Antibody side chains against fructose-6-phosphate aldolase

This site on fructose-6-phosphate aldolase posed a problem of mixed chemistry. Its helices and loops placed hydrophobic side chains among charged and polar groups, so a binder had to cover the greasy parts while compensating any polar atoms it took away from water.

The target sequence was: MKFFINQLIGKNIKTNDTWKKMVKKGRKLANIDLDKIVEIPMSLQGLKACKVLSGEGIKVNITSISYSAQALLAARAGADYISPVIENIKGVDTVKEISEMFKREKIKTKIIFEKKEMPLYTANYA

The starting antibody Fv was: VH: QVQLQESGPGLVKPSQTLSLTCSFSGFPVDPDPVVIGWIRQPSGKGLEWLAYIKDPEYIQYNPSLKSRLTISKDTSKNQVSLKITSVTAADTAVYFCARSTSGQFDYWGQGTLVTVSS VL: DIQMTQSTSSLSASVGDRVTITCRASQRIDLYLAWYQQKPGKAVKLLIYYASNLFSGVPSRFSGSGSGTDYTLTISSLQQEDFATYFCQQNYDYPLTFGQGTKLEIK

In silico complex, binder last:
């Protein structure tokens, strides 16, 4: 999973962008670097953009996931990856909850843990 | 290593349904559902994009042929199928399957010839 | 539909030559253009994507350029294995469309 860090692109895709702007930016990024994963921040607009981009075979990582319900929505929108916010122990517990839900629902979306030292444990994809 | 291979009937009579299968392997299984497209080439002519599929919710067809095309995917077998109904001599071509990313085809099969002849 | 035109259907050149193949779109396609190489009996290969980006494993003698409606593929020093047909393709809008191809014949 850590070798995927260099494949993540899309820092210019903002949470307050419209879904159409996100798609335009994401498509351009994916066409510049075919092996890269486009990062889109979690929002209703981001979920809609994810659905469109994913349908074209563009790999998408939905970032800023704070709750398991958001992770489910991202997976159903076609996200290949999600990146939960991990700021403390509650963030780690949320990752575990998401992983268990993905296994239970047979969701193949993977959980990316951003590089940050965590003293308890790190989750990886289910 | 990435591999795609087309399989088809070789000869089809006019008005029948042409069925093609693309078997693919060597792509990462998780988390990436593979998008597979079909492209055809009549003898001595250019390439024509027909369709691609990620899954049943994400299918794109060439609008000029949409009424005659059906694409489907069997993920358990790593196979994508294409059917073309009511074929004519104009459907005689080499048929390729290929992986698609944003409408660009990075890995292709070797192609299979289908001849429509009475 | 966006029509892609390769005005030259056949081109002859010698090993070592610099070869340029052109492609014109019926409207602006904003660099959403790929180049492919087709050899008889072999799988088609992606050479160039996004007008100028070299696909992994493609020799550096291949390059792409262009903007707007006019695009080119260049082979800087032609090799024996470059005998093939070359196609351009736009991925700007659906349906995806290809040029008619340019057959490169080595003298």
């Amino acid at each position: 999973m850590k070798f995927f860090i260099n494949q993540l692109i899309g820092k210019n895709i903002k949470t307050n962008d419209t879904w159409k702007k996100m798609v335009k930016k994401g498509r351009k990024l994916a066409n510049i670097d075919l092996d890269k994963i486009v990062e889109i921040p979690m929002s209703l607009q981001g979920l809609k953009a994810c659905k469109v981009l994913s349908g074209e075979g563009i790999k998408v990582n939905i970032t800023s996931i704070s709750y398991s319900a958001q992770a489910l929505l991202a997976a159903r929108a076609g996200a290949d990856y999600i990146s939960p916010v991990i700021e403390n122990i509650k963030g780690v517990d949320t990752v575990k909850e998401i992983s268990e839900m993905f296994k239970r629902e047979k969701i193949k979306t993977k959980i990316i843990f951003e590089k940050k030292e965590m003293p308890l444990y790190t989750a990886n994809y289910a | 290593q990435v591999q795609l291979q087309e399989s088809g009937p070789g000869l089809v009579k006019p008005s029948q349904t042409l069925s093609l299968t693309c078997s693919f392997s060597g792509f990462p299984v998780d988390p990436d559902p593979v998008v597979i497209g079909w492209i055809r080439q009549p003898s001595g002519k250019g390439l024509e994009w027909l369709a691609y599929i990620k899954d049943p919710e994400y299918i794109q067809y060439n609008p000029s042929l949409k009424s005659r095309l059906t694409i489907s995917k069997d993920t358990s077998k790593n196979q994508v199928s294409l059917k073309i109904t009511s074929v004519t001599a104009a459907d005689t071509a080499v048929y390729f399957c290929a992986r698609s990313t944003s409408g660009q085809f990075d890995y292709w099969g070797q192609g299979t010839l289908v001849t429509v002849s009475s | 539909d966006i029509q892609m035109t390769q005005s030259t259907s056949s081109l002859s050149a010698s090993v070592g030559d610099r070869v340029t193949i052109t492609c014109r779109a019926s409207q602006r396609i904003d660099l959403y253009l790929a180049w492919y190489q087709q050899k008889p009996g072999k799988a088609v290969k992606l050479l160039i994507y996004y007008a100028s980006n070299l696909f992994s494993g493609v020799p550096s003698r291949f390059s792409g350029s262009g903007s707007g409606t006019d695009y080119t593929l260049t082979i800087s020093s032609l090799q024996q294995e470059d005998f093939a047909t070359y196609f351009c393709q736009q991925n700007y809008d659906y349906p995806l469309t290809f040029g008619q191809g340019t057959k490169l014949e080595i003298k």

Every structure here was computed, and every binding outcome was inferred from those predictions rather than measured. Numbering runs sequentially along each chain, not by an antibody scheme.

In the starting model, light-chain Y32, Y49 and Y50 surrounded target N31, which also formed hydrogen bonds with light-chain N91 and heavy-chain S102 and Q104. Elsewhere, heavy-chain K54 and Y58 met the target helix carrying K51, S54 and G55, and heavy-chain D32 paired with target K59. This design was the first reference, meaning the best design so far, on which each replacement was made and against which it was judged.

In trial 1, the heavy-chain S102K variant was predicted to bind far less avidly than the reference. The serine, in CDR-H3, had hydrogen-bonded to target N31 and rested against target I58, while its backbone bonded to that of target E56. With lysine, no reliable binding arrangement emerged, perhaps because a long, charged side chain could not fit where the backbones came so close.

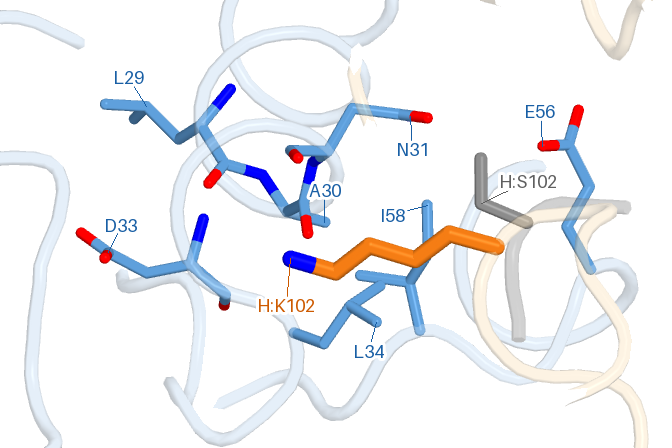
Heavy-chain S102K is overlaid on the earlier pose near target N31, E56 and I58, with the old side chain gray, the new one orange and target residues blue. The close-ups each come from a single predicted structure, whose polar contacts are dashed; some don't hold up in repeat predictions, and the text doesn't count them.

Trial 2 evaluated light-chain Y92E, which neither helped nor hurt predicted binding. This CDR-L3 tyrosine had only grazed target R27, and glutamate found no lasting partner, despite carrying the opposite charge to arginine. Heavy-chain K54 gained contact with target G55, but the reference stayed unchanged.

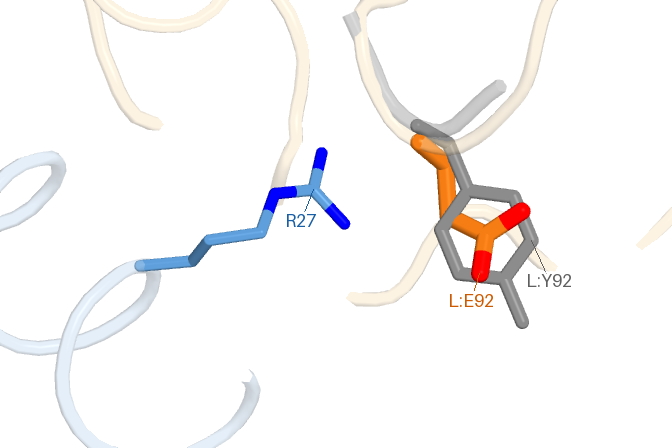
Light-chain Y92E is shown with target R27.

Trial 3 made heavy-chain S102A, which was expected to come out level with the reference if tested. Alanine kept the backbone bond to target E56 and the contact with target I58, but lacked the hydroxyl that had bonded to target N31. Light-chain N91 also lost its backbone bond to target R27. The hydroxyl thus seemed dispensable, although the replacement was not carried forward from this trial.

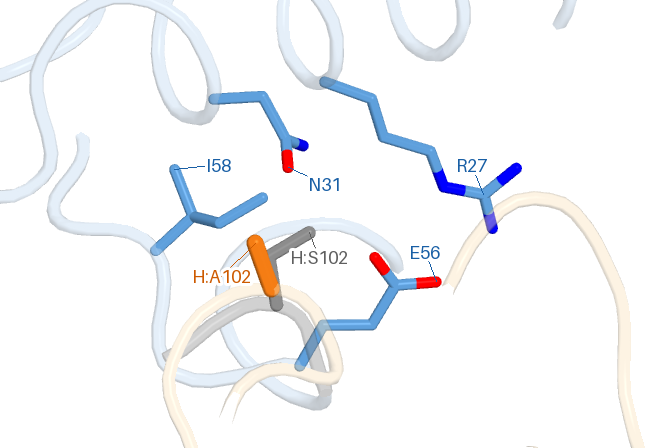
Heavy-chain S102A is shown with target R27, N31, E56 and I58.

Trial 4 set light-chain Y32F against the reference, and the variant was computed to bind far more weakly. The CDR-L1 tyrosine had lain against target N31. Phenylalanine kept the ring, yet the antibody could no longer be placed with confidence. This suggested a role for the hydroxyl that the starting contacts did not explain.

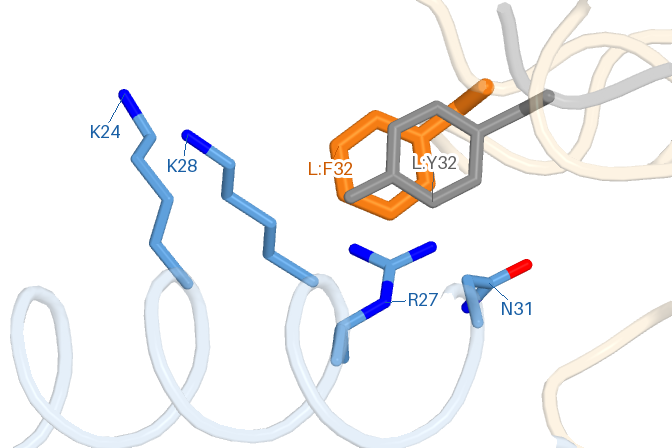
Light-chain Y32F is shown with target K24, R27, K28 and N31.

In trial 5, the heavy-chain P31T variant was predicted to bind about as well as the reference. The CDR-H1 proline had sat against target D80, Y81 and K110, whereas threonine only brushed target K59. Heavy-chain K54 also lost its bond to the backbone of target S54. These contacts apparently contributed little on balance, and proline stayed.

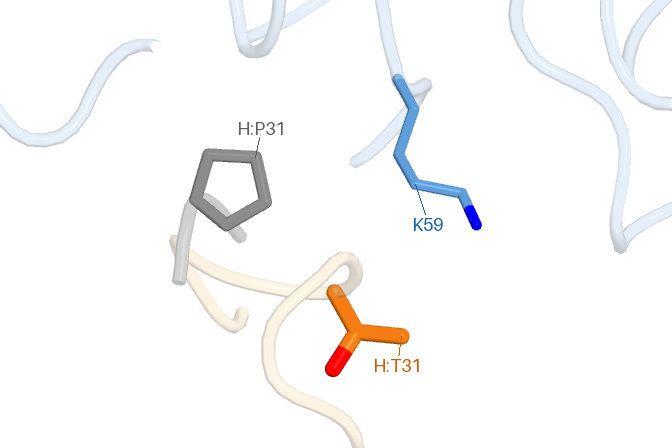
Heavy-chain P31T is shown near target K59, with the old binder overlaid on the new pose.

Trial 6 evaluated heavy-chain S102N, which badly hurt predicted binding. Serine's contacts with target N31, E56 and I58 gave way to an uncertain complex, even though asparagine can also form hydrogen bonds. With alanine tolerated and lysine not, size looked more important here than polarity.

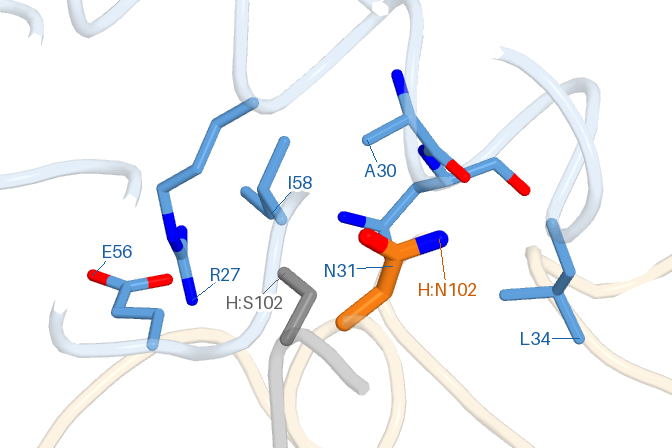
Heavy-chain S102N is overlaid on the earlier pose near target N31, L34, E56 and I58.

Trial 7 made heavy-chain T101N, which was expected to fall far behind the reference. This CDR-H3 threonine had leaned on target L34, and the variant had no dependable docking geometry. A short polar amide may have been a poor substitute for threonine's methyl group beside leucine.

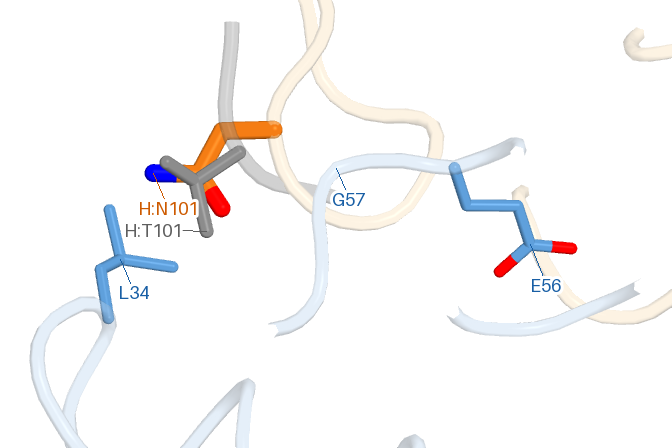
Heavy-chain T101N is shown with target L34, E56 and G57.

Trial 8 compared light-chain Y50T with the reference, and modelled binding was much weaker. The CDR-L2 tyrosine had covered target N31 and I32. Threonine probably could not span that surface, and the model settled on no convincing complex.

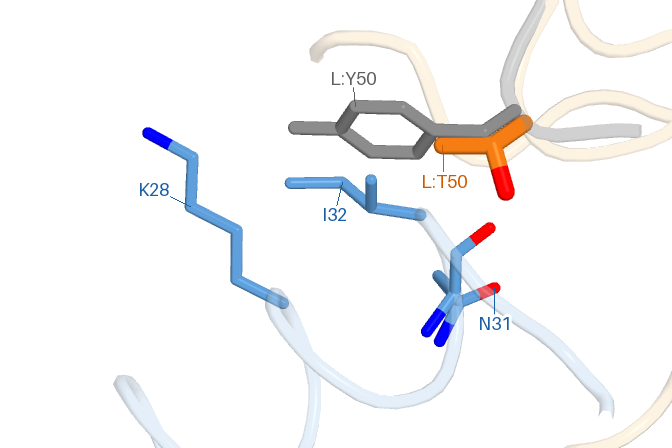
Light-chain Y50T is overlaid on the earlier pose near target K28, N31 and I32.

In trial 9, the heavy-chain P33K variant was predicted to bind more avidly than the reference. The CDR-H1 proline had scarcely reached target D80, but lysine hydrogen-bonded to the backbone of target G78 and A79. Backbone carbonyls are good acceptors for a lysine's ammonium group, which plausibly explained the gain. Elsewhere, heavy-chain D30 gained a salt bridge to target K108, and heavy-chain K54 and Y58 gained contacts with target G55 and V52, respectively. Light-chain N91 lost its backbone bond to target R27. This variant became the reference.

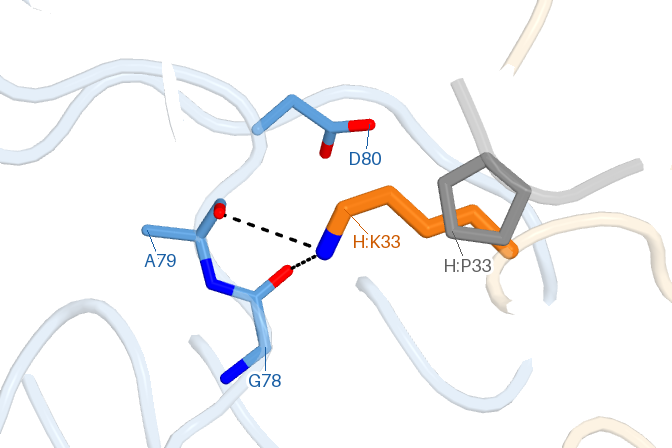
Heavy-chain P33K is shown with target G78, A79 and D80.

Trial 10 evaluated heavy-chain G103Y, which sharply reduced predicted binding. The glycine had made no persistent target contact, so lost contacts could not explain why the variant's placement became uncertain. CDR-H3 may have needed glycine's small size or backbone freedom.

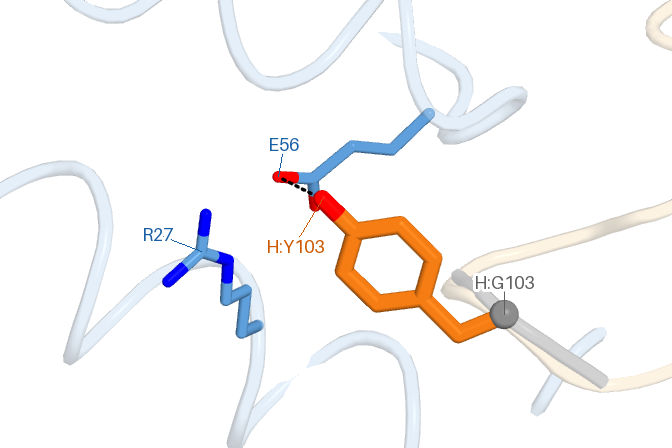
Heavy-chain G103Y is shown with target R27 and E56.

Trial 11 made light-chain Y50Q, which was expected to trail the reference by a wide margin. Glutamine offered more reach than threonine, but it too yielded no trustworthy complex. Together, the two replacements suggested that target N31 and I32 favored a broad aromatic face.

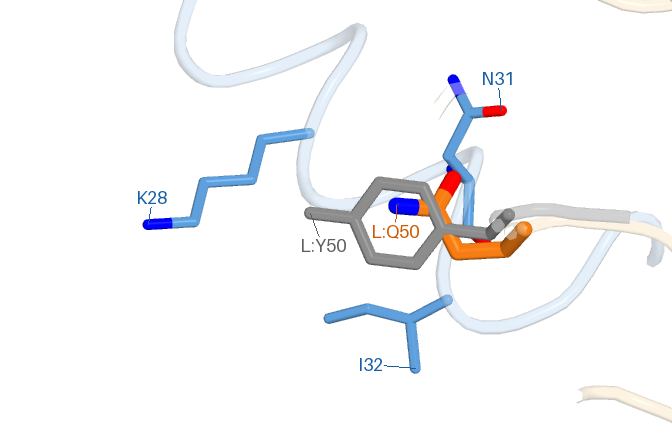
Light-chain Y50Q is shown with target K28, N31 and I32.

Trial 12 set heavy-chain T101D against the reference, and computed binding was far weaker. In this reference, threonine only skimmed target L34, E56 and G57. Aspartate did likewise and brushed target I58, while heavy-chain S102 lost its bond to target N31. A negative charge near target D35 and E56 was probably unfavorable.

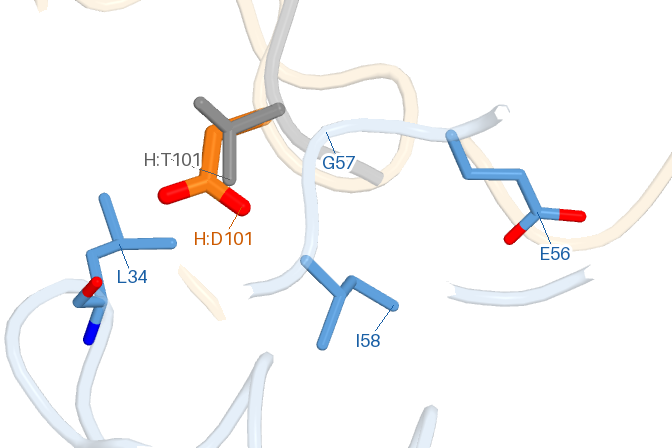
Heavy-chain T101D is shown with target L34, E56, G57 and I58.

In trial 13, the heavy-chain T101R variant was predicted to bind more tightly than the reference. Where threonine had made glancing contacts, arginine lay against target L34, hydrogen-bonded to its backbone and formed a salt bridge with target D35. Its long hydrocarbon stem and positive tip seemed to supply what asparagine and aspartate could not. The replacement joined heavy-chain P33K in the reference.

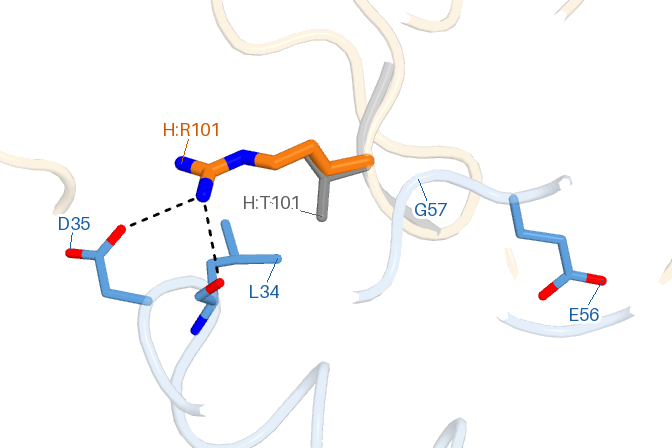
Heavy-chain T101R is shown with target L34, D35, E56 and G57.

Trial 14 evaluated heavy-chain S102A on this reference, where it helped predicted binding and was kept. As before, alanine gave up the bond to target N31 while preserving the contacts with target E56 and I58. This time, heavy-chain Q104 also settled against target L34. The replacement had been neutral in trial 3, so its value apparently depended on heavy-chain K33, R101 or both.

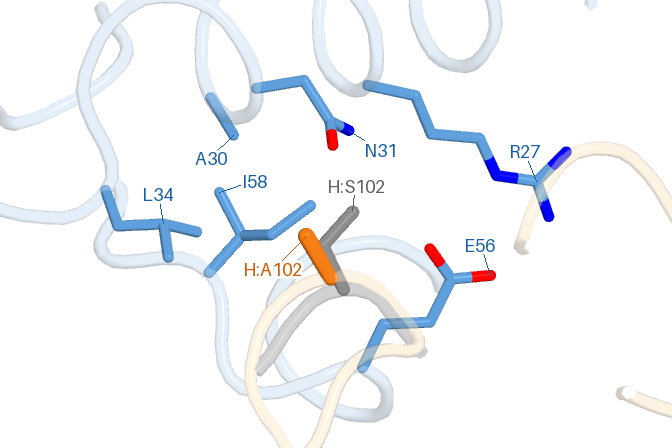
Heavy-chain S102A is shown with target N31, L34, E56 and I58.

The best design overall carried heavy-chain P33K, T101R and S102A. It was predicted to bind far better than the start, with a confidently modelled interface.

Its sequence was: VH: QVQLQESGPGLVKPSQTLSLTCSFSGFPVDPDKVVIGWIRQPSGKGLEWLAYIKDPEYIQYNPSLKSRLTISKDTSKNQVSLKITSVTAADTAVYFCARSRAGQFDYWGQGTLVTVSS VL: DIQMTQSTSSLSASVGDRVTITCRASQRIDLYLAWYQQKPGKAVKLLIYYASNLFSGVPSRFSGSGSGTDYTLTISSLQQEDFATYFCQQNYDYPLTFGQGTKLEIK

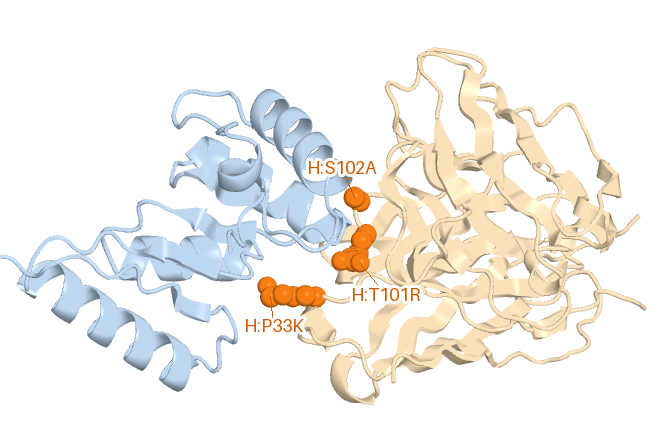
The whole final complex is shown with the target pale blue, the binder pale orange and the side chains that differ from the start as orange spheres.

The predictions favored keeping the tyrosines around target N31, particularly light-chain Y32 and Y50. In the final model, light-chain Y32 also bonded to the backbone of target K28, a possible reason why phenylalanine fell short. Heavy-chain Q104 and light-chain Y49, N53 and N91 completed this patch, while heavy-chain K54, E57 and Y58 held the target helix from K51 to E56 and heavy-chain D30 paired with target K108. None of these supporting positions was varied.

The models also favored long, positive side chains where acceptors lay within reach: lysine at heavy-chain 33 for the backbone of target G78 and A79, and arginine at heavy-chain 101 for target L34 and D35. Beside that arginine they preferred small residues, alanine at heavy-chain 102 and glycine at 103. They argued against bulk at those two positions, a short amide or acid at heavy-chain 101, and removing the hydroxyl of light-chain Y32 or the ring of light-chain Y50.